Q: The target is a DUF433 domain-containing protein from Cyanophyceae.

Target sequence: MQIQDYFNFLAPDDIRIKGSRIGIESVLYEYIYRAKTPEEIAEQFETITLEDVYATILYYIFNPLGFNQR

Starting nanobody, numbered sequentially: QVQLQESGGGLVQAGGSLRLTCALSERTVSAAAHGWFRQPPGKEREFVASLRIILDKTHYTDSVKGRFTISRDNAENTLYLQMNSLKTEDTAVYYCAAFEGGGGYSAEDVDYWGQGTQVTVSS

The predicted pose of the binder on its target:
């Protein structure tokens, strides 16, 4: 399973978690600016899993401006 | 419960300025994008501006570029639209909007709307 398999790449700047309307930016905001744990984030968003949250964070680490990736 | 609440509308003479404010909730503060739309009299709701905190990008419709500035105060969970050099064609009901996913340019993609605030620009 590739990390990209967790996401729907609707556009270069519109990357969403599969099975959800939640964009990866929402998860990253909670992690970066509100300093929430992955567990807290997963509890906050009913349509995503802890695995989805970790995948989002990992994607961000490798792609800090990540929304311009193909 | 109210997820977005606009304020700051009113009557202003052409060439004047107004600053619109939108209070964000816990539900809407982390949306992928926030923006402003407007509905001029007798017309459909149209995009004005958007802001994406994580991507550090703003986007403006052509008719407001250089005159309007979208911004956000993270400490106050507040979105702003600074409107300068106002024209009579800027008269509209202005709506705050939040997009849970990216794309933030189309009313069809908006997940949360505010109630609207009237801006009237007189000549």
């Amino acid at each position: 399973m590739q990390i990209q398999d967790y996401f729907n790449f609707l556009a270069p700047d519109d990357i969403r978690i599969k099975g959800s309307r939640i964009g990866i930016e929402s998860v990253l905001y909670e992690y970066i600016y509100r300093a929430k744990t992955p567990e807290e984030i997963a509890e906050q968003f009913e349509t995503i899993t802890l695995e989805d949250v970790y995948a989002t964070i990992l994607y961000y680490i490798f792609n800090p401006l990540g929304f311009n990736q193909r | 419960q109210v997820q977005l609440q606009e304020s700051g509308g009113g009557l202003v003479q052409a060439g004047g300025s107004l600053r619109l404010t939108c209070a964000l909730s816990e539900r809407t503060v982390s949306a992928a994008a926030h923006g402003w739309f407007r509905q001029p009299p007798g017309k459909e709701r149209e995009f004005v501006a958007s802001l994406r905190i994580i991507l550090d990008k703003t986007h403006y419709t052509d008719s407001v570029k250089g005159r309007f500035t979208i911004s956000r105060d993270n400490a106050e969970n507040t979105l702003y639209l600074q409107m300068n050099s106002l024209k009579t064609e800027d008269t509209a009901v202005y709506y705050c909007a939040a997009f849970e996913g990216g794309g933030g340019y189309s009313a069809e993609d908006v997940d949360y709307w505010g109630q609207g605030t009237q801006v009237t620009v007189s000549s």

A: Every structure and outcome here is computed, and no binding has been measured.

Q: The first variant is R52Q + I53N + I54N + L55K, in the binder's CDR2. R52 forms salt bridges with the target's D13 and E25, while the other three pack against a surface that includes Y29, Y33 and F67. What happens?

A: The modelled interaction gets much weaker, and no reliable pose emerges. Removing a charge pairing and a hydrophobic patch together probably strips away the loop's grip. The starting design remains the template, the base for further edits.

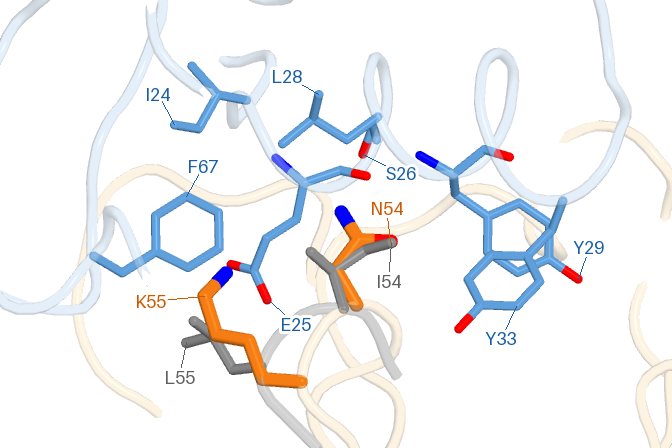
I54->N and L55->K near the target's E25, Y29, Y33 and F67, with old side chains gray, new ones orange and target residues blue. In every panel, a dashed line is a polar contact in that particular model; a bond that most other predictions lack is treated as absent in the text.

Q: Next is E26->Y + A31->Y + I53->L + E100->Q. The binder's E26 and E100 pair with the target's R34 and R21, A31 grazes S26, and I53 rests on Y29 and Y33.

A: Predicted binding weakens. Both salt bridges disappear, L53 keeps Y29 but loses Y33, and Y31 still only brushes S26. The lost charges are a plausible cause, though no edit is isolated.

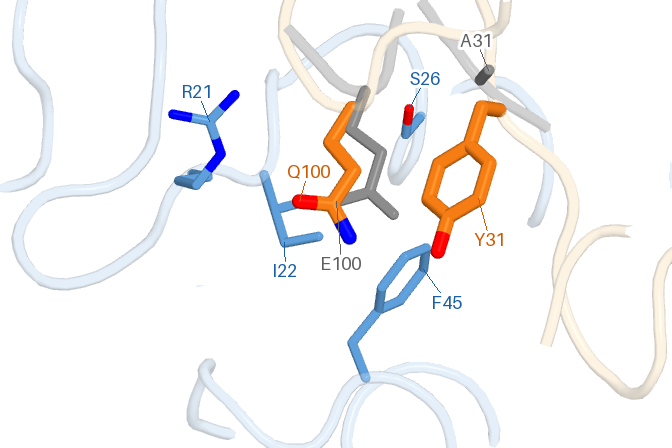
E100->Q and A31->Y with the target's R21, I22 and S26.

Q: What about T28->V + L55->Y? T28 in CDR1 has no lasting contact, and L55 lies against the target's D13, E25 and F67.

A: This gives a weaker modelled interaction and an uncertain pose, so the contacts cannot say which edit is responsible.

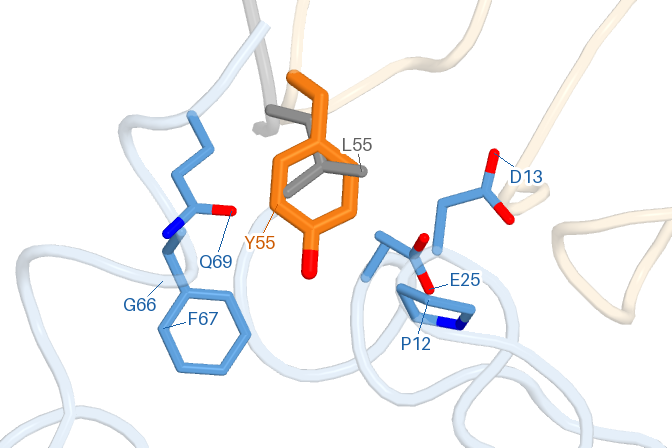
L55->Y beside the target's D13, E25 and F67.

Q: And L55->Y with the CDR1 edits R27->H + S30->G + A31->N? R27 holds nothing steadily, S30 hydrogen-bonds to the target's S26 and E30, and A31 skims S26.

A: The modelled interaction gets stronger, and this becomes the template. Y55 covers the same residues as the leucine did. H27 and G30 make no stable contact, but N31 packs against the target's Y29 and hydrogen-bonds to E30, and the binder's A32 also settles on Y29. A reseated CDR1 may help, though all four edits share the credit.

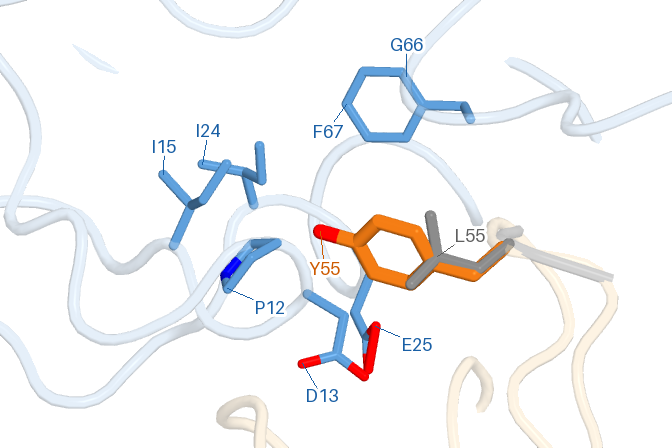
L55->Y among the target's D13, I15, E25 and F67.

Q: How does T28->P + D56->P + D109->G + D111->L fare? T28's backbone now bonds to the target's Q44, and D56 grazes R70. In CDR3, D109 brushes R16 and R21, and D111 forms a salt bridge with R21.

A: Predicted binding drops sharply. The prolines make only glancing contacts, G109 and L111 hold nothing, and N31 leaves Y29 and E30. Removing acids near the target's arginines probably hurts, and the prolines may also distort their loops.

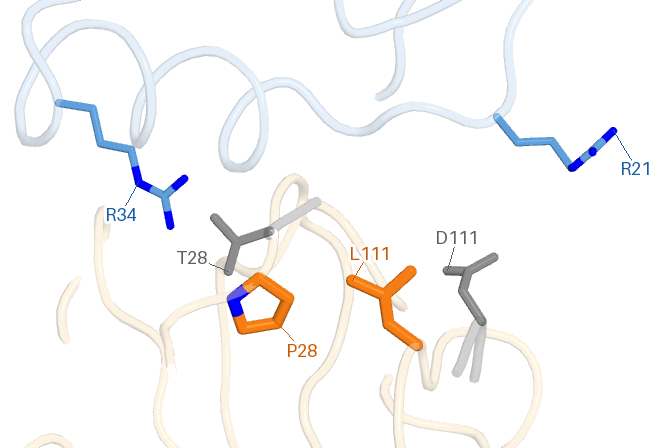
T28->P and D111->L with the target's R21 and R34.

Q: Take V29->T + R52->Y + Y55->N + G102->K. V29 sits against the target's Q44 and F45, R52 pairs with D13 and E25, Y55 covers those acids and F67, and G102's backbone bonds to R16.

A: The result is a far weaker modelled interaction, with no dependable pose. CDR2 gives up its arginine and much of its packing surface, and a lysine near the target's R16 could add repulsion.

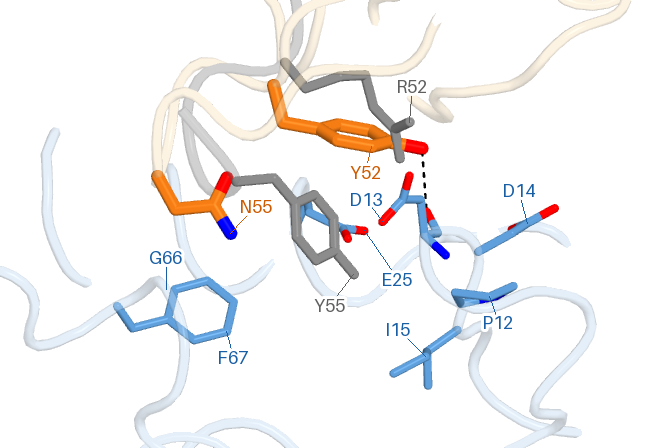
Y55->N and R52->Y near the target's D13, E25 and F67.

Q: What of Y55->W + D109->W? Y55 lies on the target's D13, E25 and F67, while D109 is at the fringe of R16 and R21.

A: The modelled interaction weakens. Yet W55 keeps those contacts, reaches I15 and hydrogen-bonds to E25, and W109 packs against R16. The contacts don't explain the decline, although losing an acid near arginines might contribute.

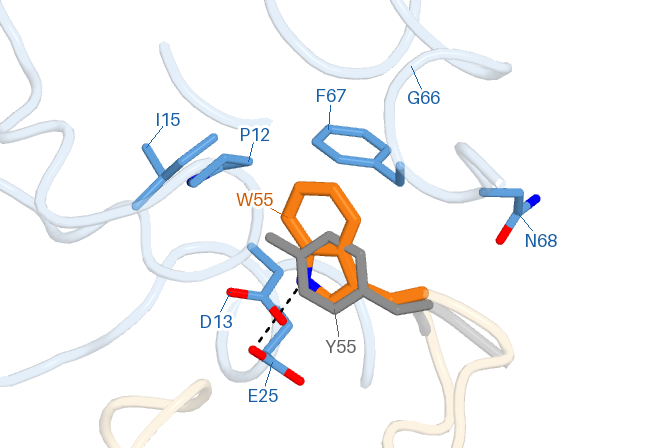
Y55->W with the target's D13, I15, E25 and F67.

Q: Then comes V29->P + G102->H. V29 leans on the target's Q44 and F45, and G102 reaches R16 through its backbone.

A: Predicted binding strengthens, and both edits join the template. H102 packs against R16 and hydrogen-bonds to it, while P29 only grazes R34. The binder's T28 gains a backbone bond to R34, Y55 bonds to I15's backbone, and G101 takes over E100's backbone bond to G23, though N31 loses E30. A neutral histidine may suit the arginine's flat face, and proline may stiffen CDR1, but their effects can't be separated.

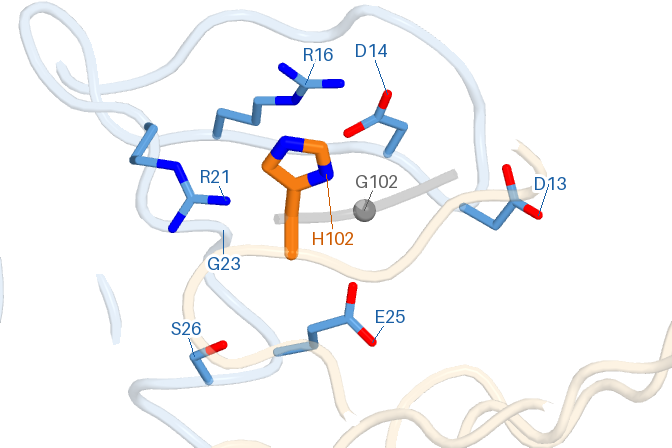
G102->H near the target's D13, D14 and R16.

Q: What does D56->G do alone? This CDR2 aspartate has no persistent contact in the template.

A: It makes the modelled interaction stronger and is carried forward. G56 itself just brushes the target's N68, but the binder's I53 and I54 gain backbone hydrogen bonds to that residue. Glycine probably gives the loop the room or flexibility to bring its main chain close.

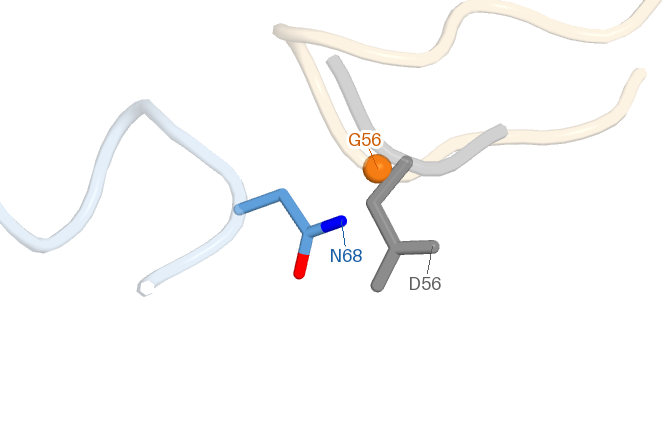
D56->G beside the target's N68.

Q: Consider H27->E + N31->M + Y55->K + H102->W. H27 grazes the target's R34, N31 rests on Y29, Y55 spans D13, I15, E25 and F67, and H102 holds R16.

A: Binding is predicted to be much weaker, and the pose is unresolved. Lysine might seem suited to the target's acids, but it lacks tyrosine's broad packing face. The other edits could matter as much.

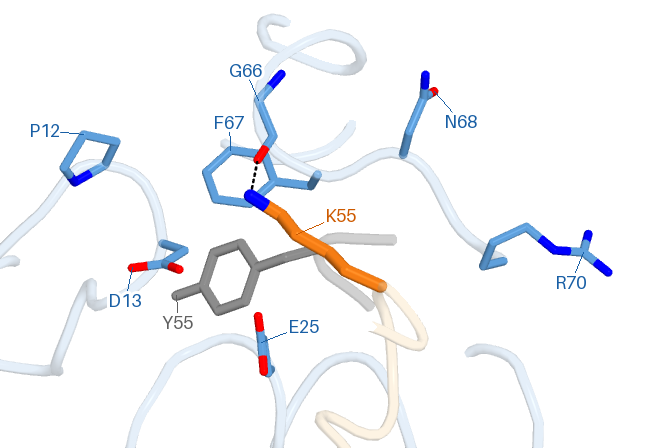
Y55->K near the target's D13, E25 and F67.

Q: How about G56->Q, where the glycine lightly touches the target's N68?

A: The modelled interaction gets weaker. Q56 skims F67, N68 and R70, and the backbone bonds from I53 and I54 to N68 vanish. A side chain here seems to disturb that close approach.

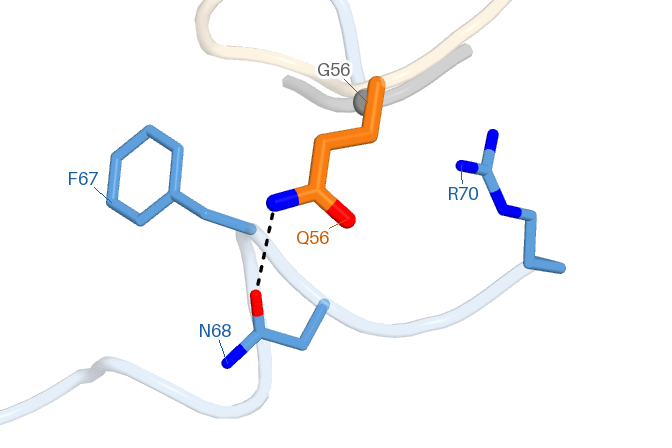
G56->Q with the target's F67, N68 and R70.

Q: And G56->K, at the same spot beside N68?

A: Predicted binding again falls below the template's. K56 hydrogen-bonds to N68, but the neighbouring backbone bonds are lost. Acidic, neutral and basic side chains all trail glycine, which points to loop shape more than charge.

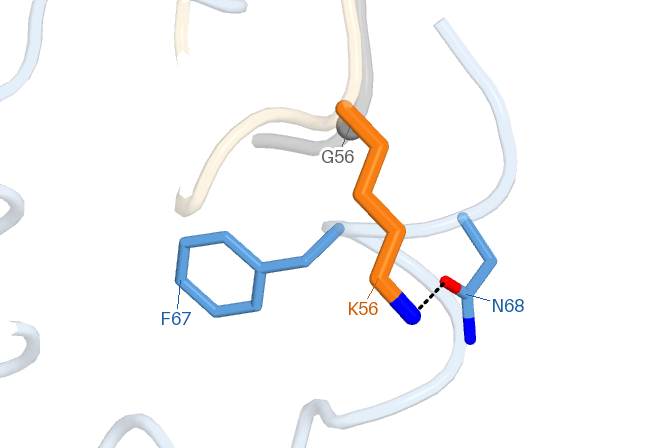
G56->K with the target's F67 and N68.

Q: In CDR3, what follows from G101->W + G103->K? G101's backbone bonds to the target's G23 and S26, and G103's to E25.

A: A large loss in the modelled interaction. Neither new residue keeps a stable contact, and the binder's H102 and Y105 lose their hydrogen bonds to R16 and D13. This stretch probably needs to be slim to lie against the start of the target's helix.

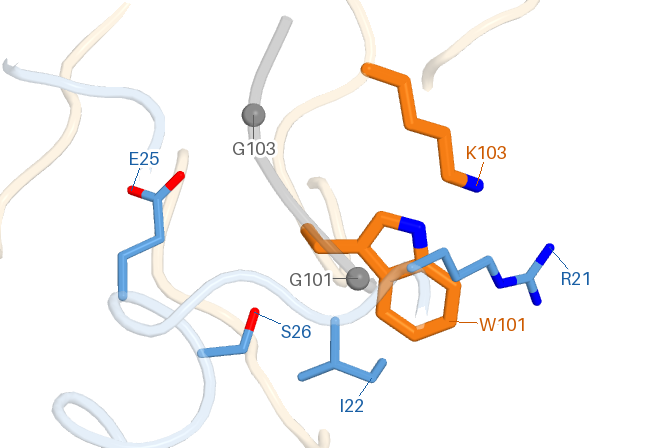
G101->W and G103->K near the target's R21, E25 and S26.

Q: Next is A32->Q + R52->N + Y55->Q + G101->W. A32 nestles against the target's E25 and Y29, R52 and Y55 engage D13 and E25, and G101 bonds to G23 and S26.

A: The modelled interaction is far weaker, and the binder has no trustworthy placement. The edits likely crowd tight spots while removing charge and packing from CDR2.

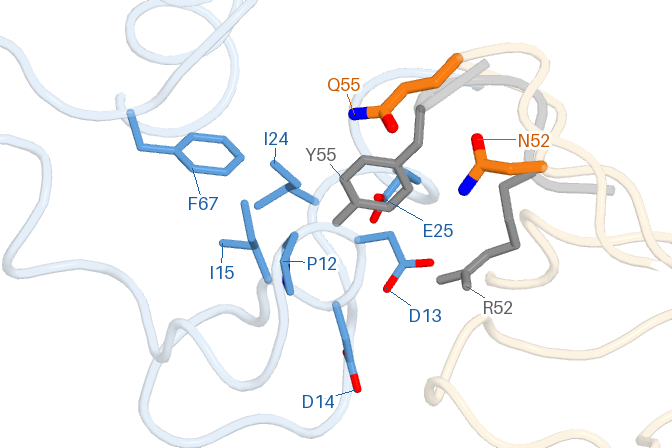
Y55->Q and R52->N near the target's D13, E25 and F67.

Q: What about E26->D + R52->G + I54->T + E100->D? The binder's E26 and E100 make backbone bonds to the target's R34 and S26. R52 pairs with D13 and E25, and I54 packs among E25, L28, Y29, Y33 and F67.

A: Expected binding falls steeply, with no convincing pose. The shortened acids keep their charge, so the likelier causes are the missing arginine and a smaller, polar threonine in a largely hydrophobic pocket.

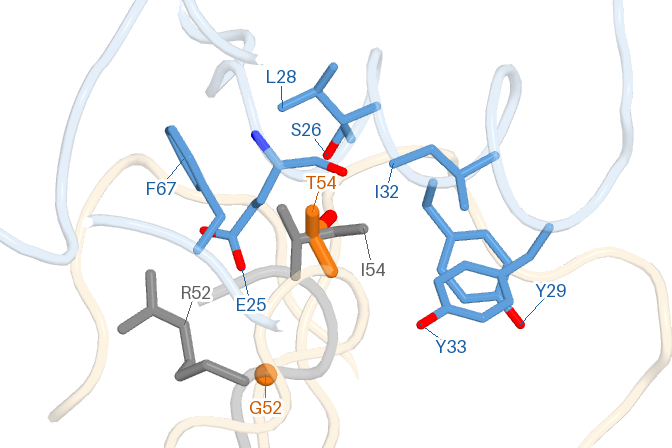
I54->T and R52->G with the target's E25, L28, Y29, Y33 and F67.

Q: And I54->L + Y55->F + G101->T + H102->Y? I54 fills that pocket, Y55 bonds to the target's I15 backbone, G101 to G23 and S26, and H102 to R16.

A: The modelled interaction gets much weaker, and no pose can be relied on. Even similar side chains may fit poorly: leucine branches differently, and phenylalanine lacks tyrosine's hydroxyl. Threonine could also crowd the glycine's site, so the cause stays open.

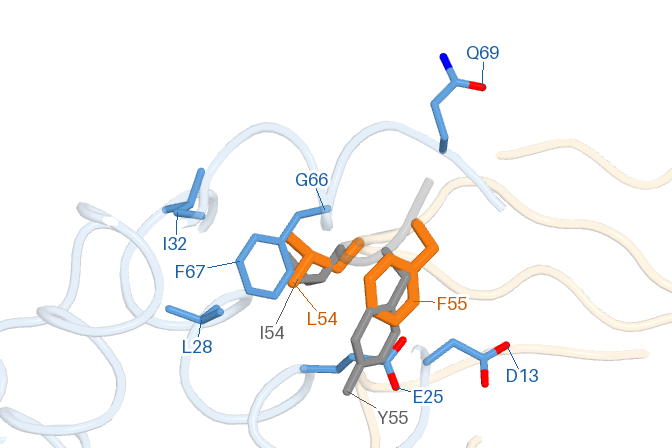
Y55->F and I54->L near the target's D13, E25, L28 and F67.

Q: What happens with D111->Y alone? This CDR3 aspartate forms a salt bridge with the target's R21.

A: Predicted binding is much weaker. Y111 finds no lasting partner, and farther away N31 loses Y29, Y55 loses I15 and E100 loses S26. The salt bridge appears to steady the whole pose, which fits the earlier variant containing D111->L.

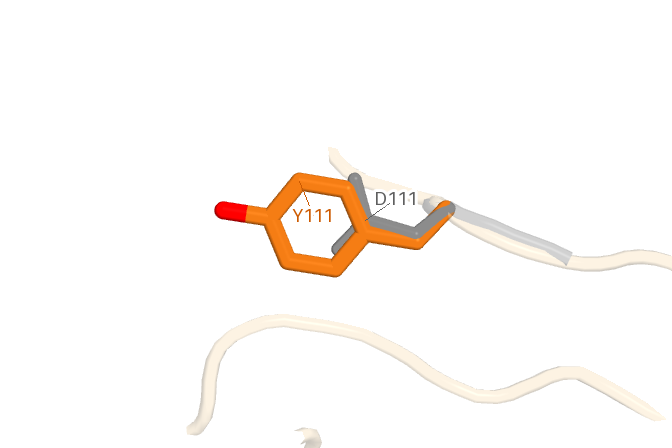
D111->Y, with no target residue near enough to be drawn.

Q: Which design is best overall?

A: The template carrying R27->H + V29->P + S30->G + A31->N + L55->Y + D56->G + G102->H. Its modelled interaction is far stronger than the start's, and its interface is predicted with confidence.

Final sequence: QVQLQESGGGLVQAGGSLRLTCALSEHTPGNAAHGWFRQPPGKEREFVASLRIIYGKTHYTDSVKGRFTISRDNAENTLYLQMNSLKTEDTAVYYCAAFEGHGGYSAEDVDYWGQGTQVTVSS

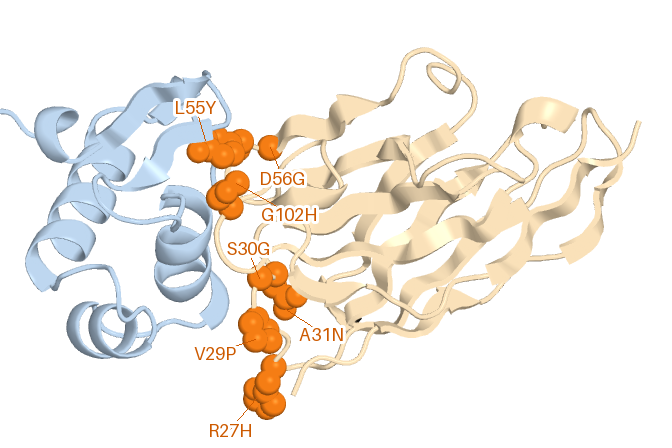
The whole final complex, with the target pale blue, the binder pale orange and side chains that differ from the start as orange spheres.

Q: So what does this target want from a binder?

A: The predictions favor a CDR2 with hydrophobic I53 and I54 against the target's Y29 and Y33, I54 also reaching L28 and F67, and positively charged R52 pairing with D13 and E25. Tyrosine at 55 supplies a broad face and a hydrogen bond to I15, and glycine at 56 appears to let the backbone meet N68. In CDR3 they favor glycines at 101 and 103 against the target's G23, E25 and S26, histidine at 102 on R16, and aspartate at 111 for R21. In CDR1, compact N31 and A32 lie against Y29.

The predictions disfavor polar replacements for the CDR2 packing residues, loss of R52 or D111, and bulk at the glycines in positions 56, 101 and 103. Only the preferences at 56 and 111 rest on single edits; the rest are inferred from contacts and combined changes.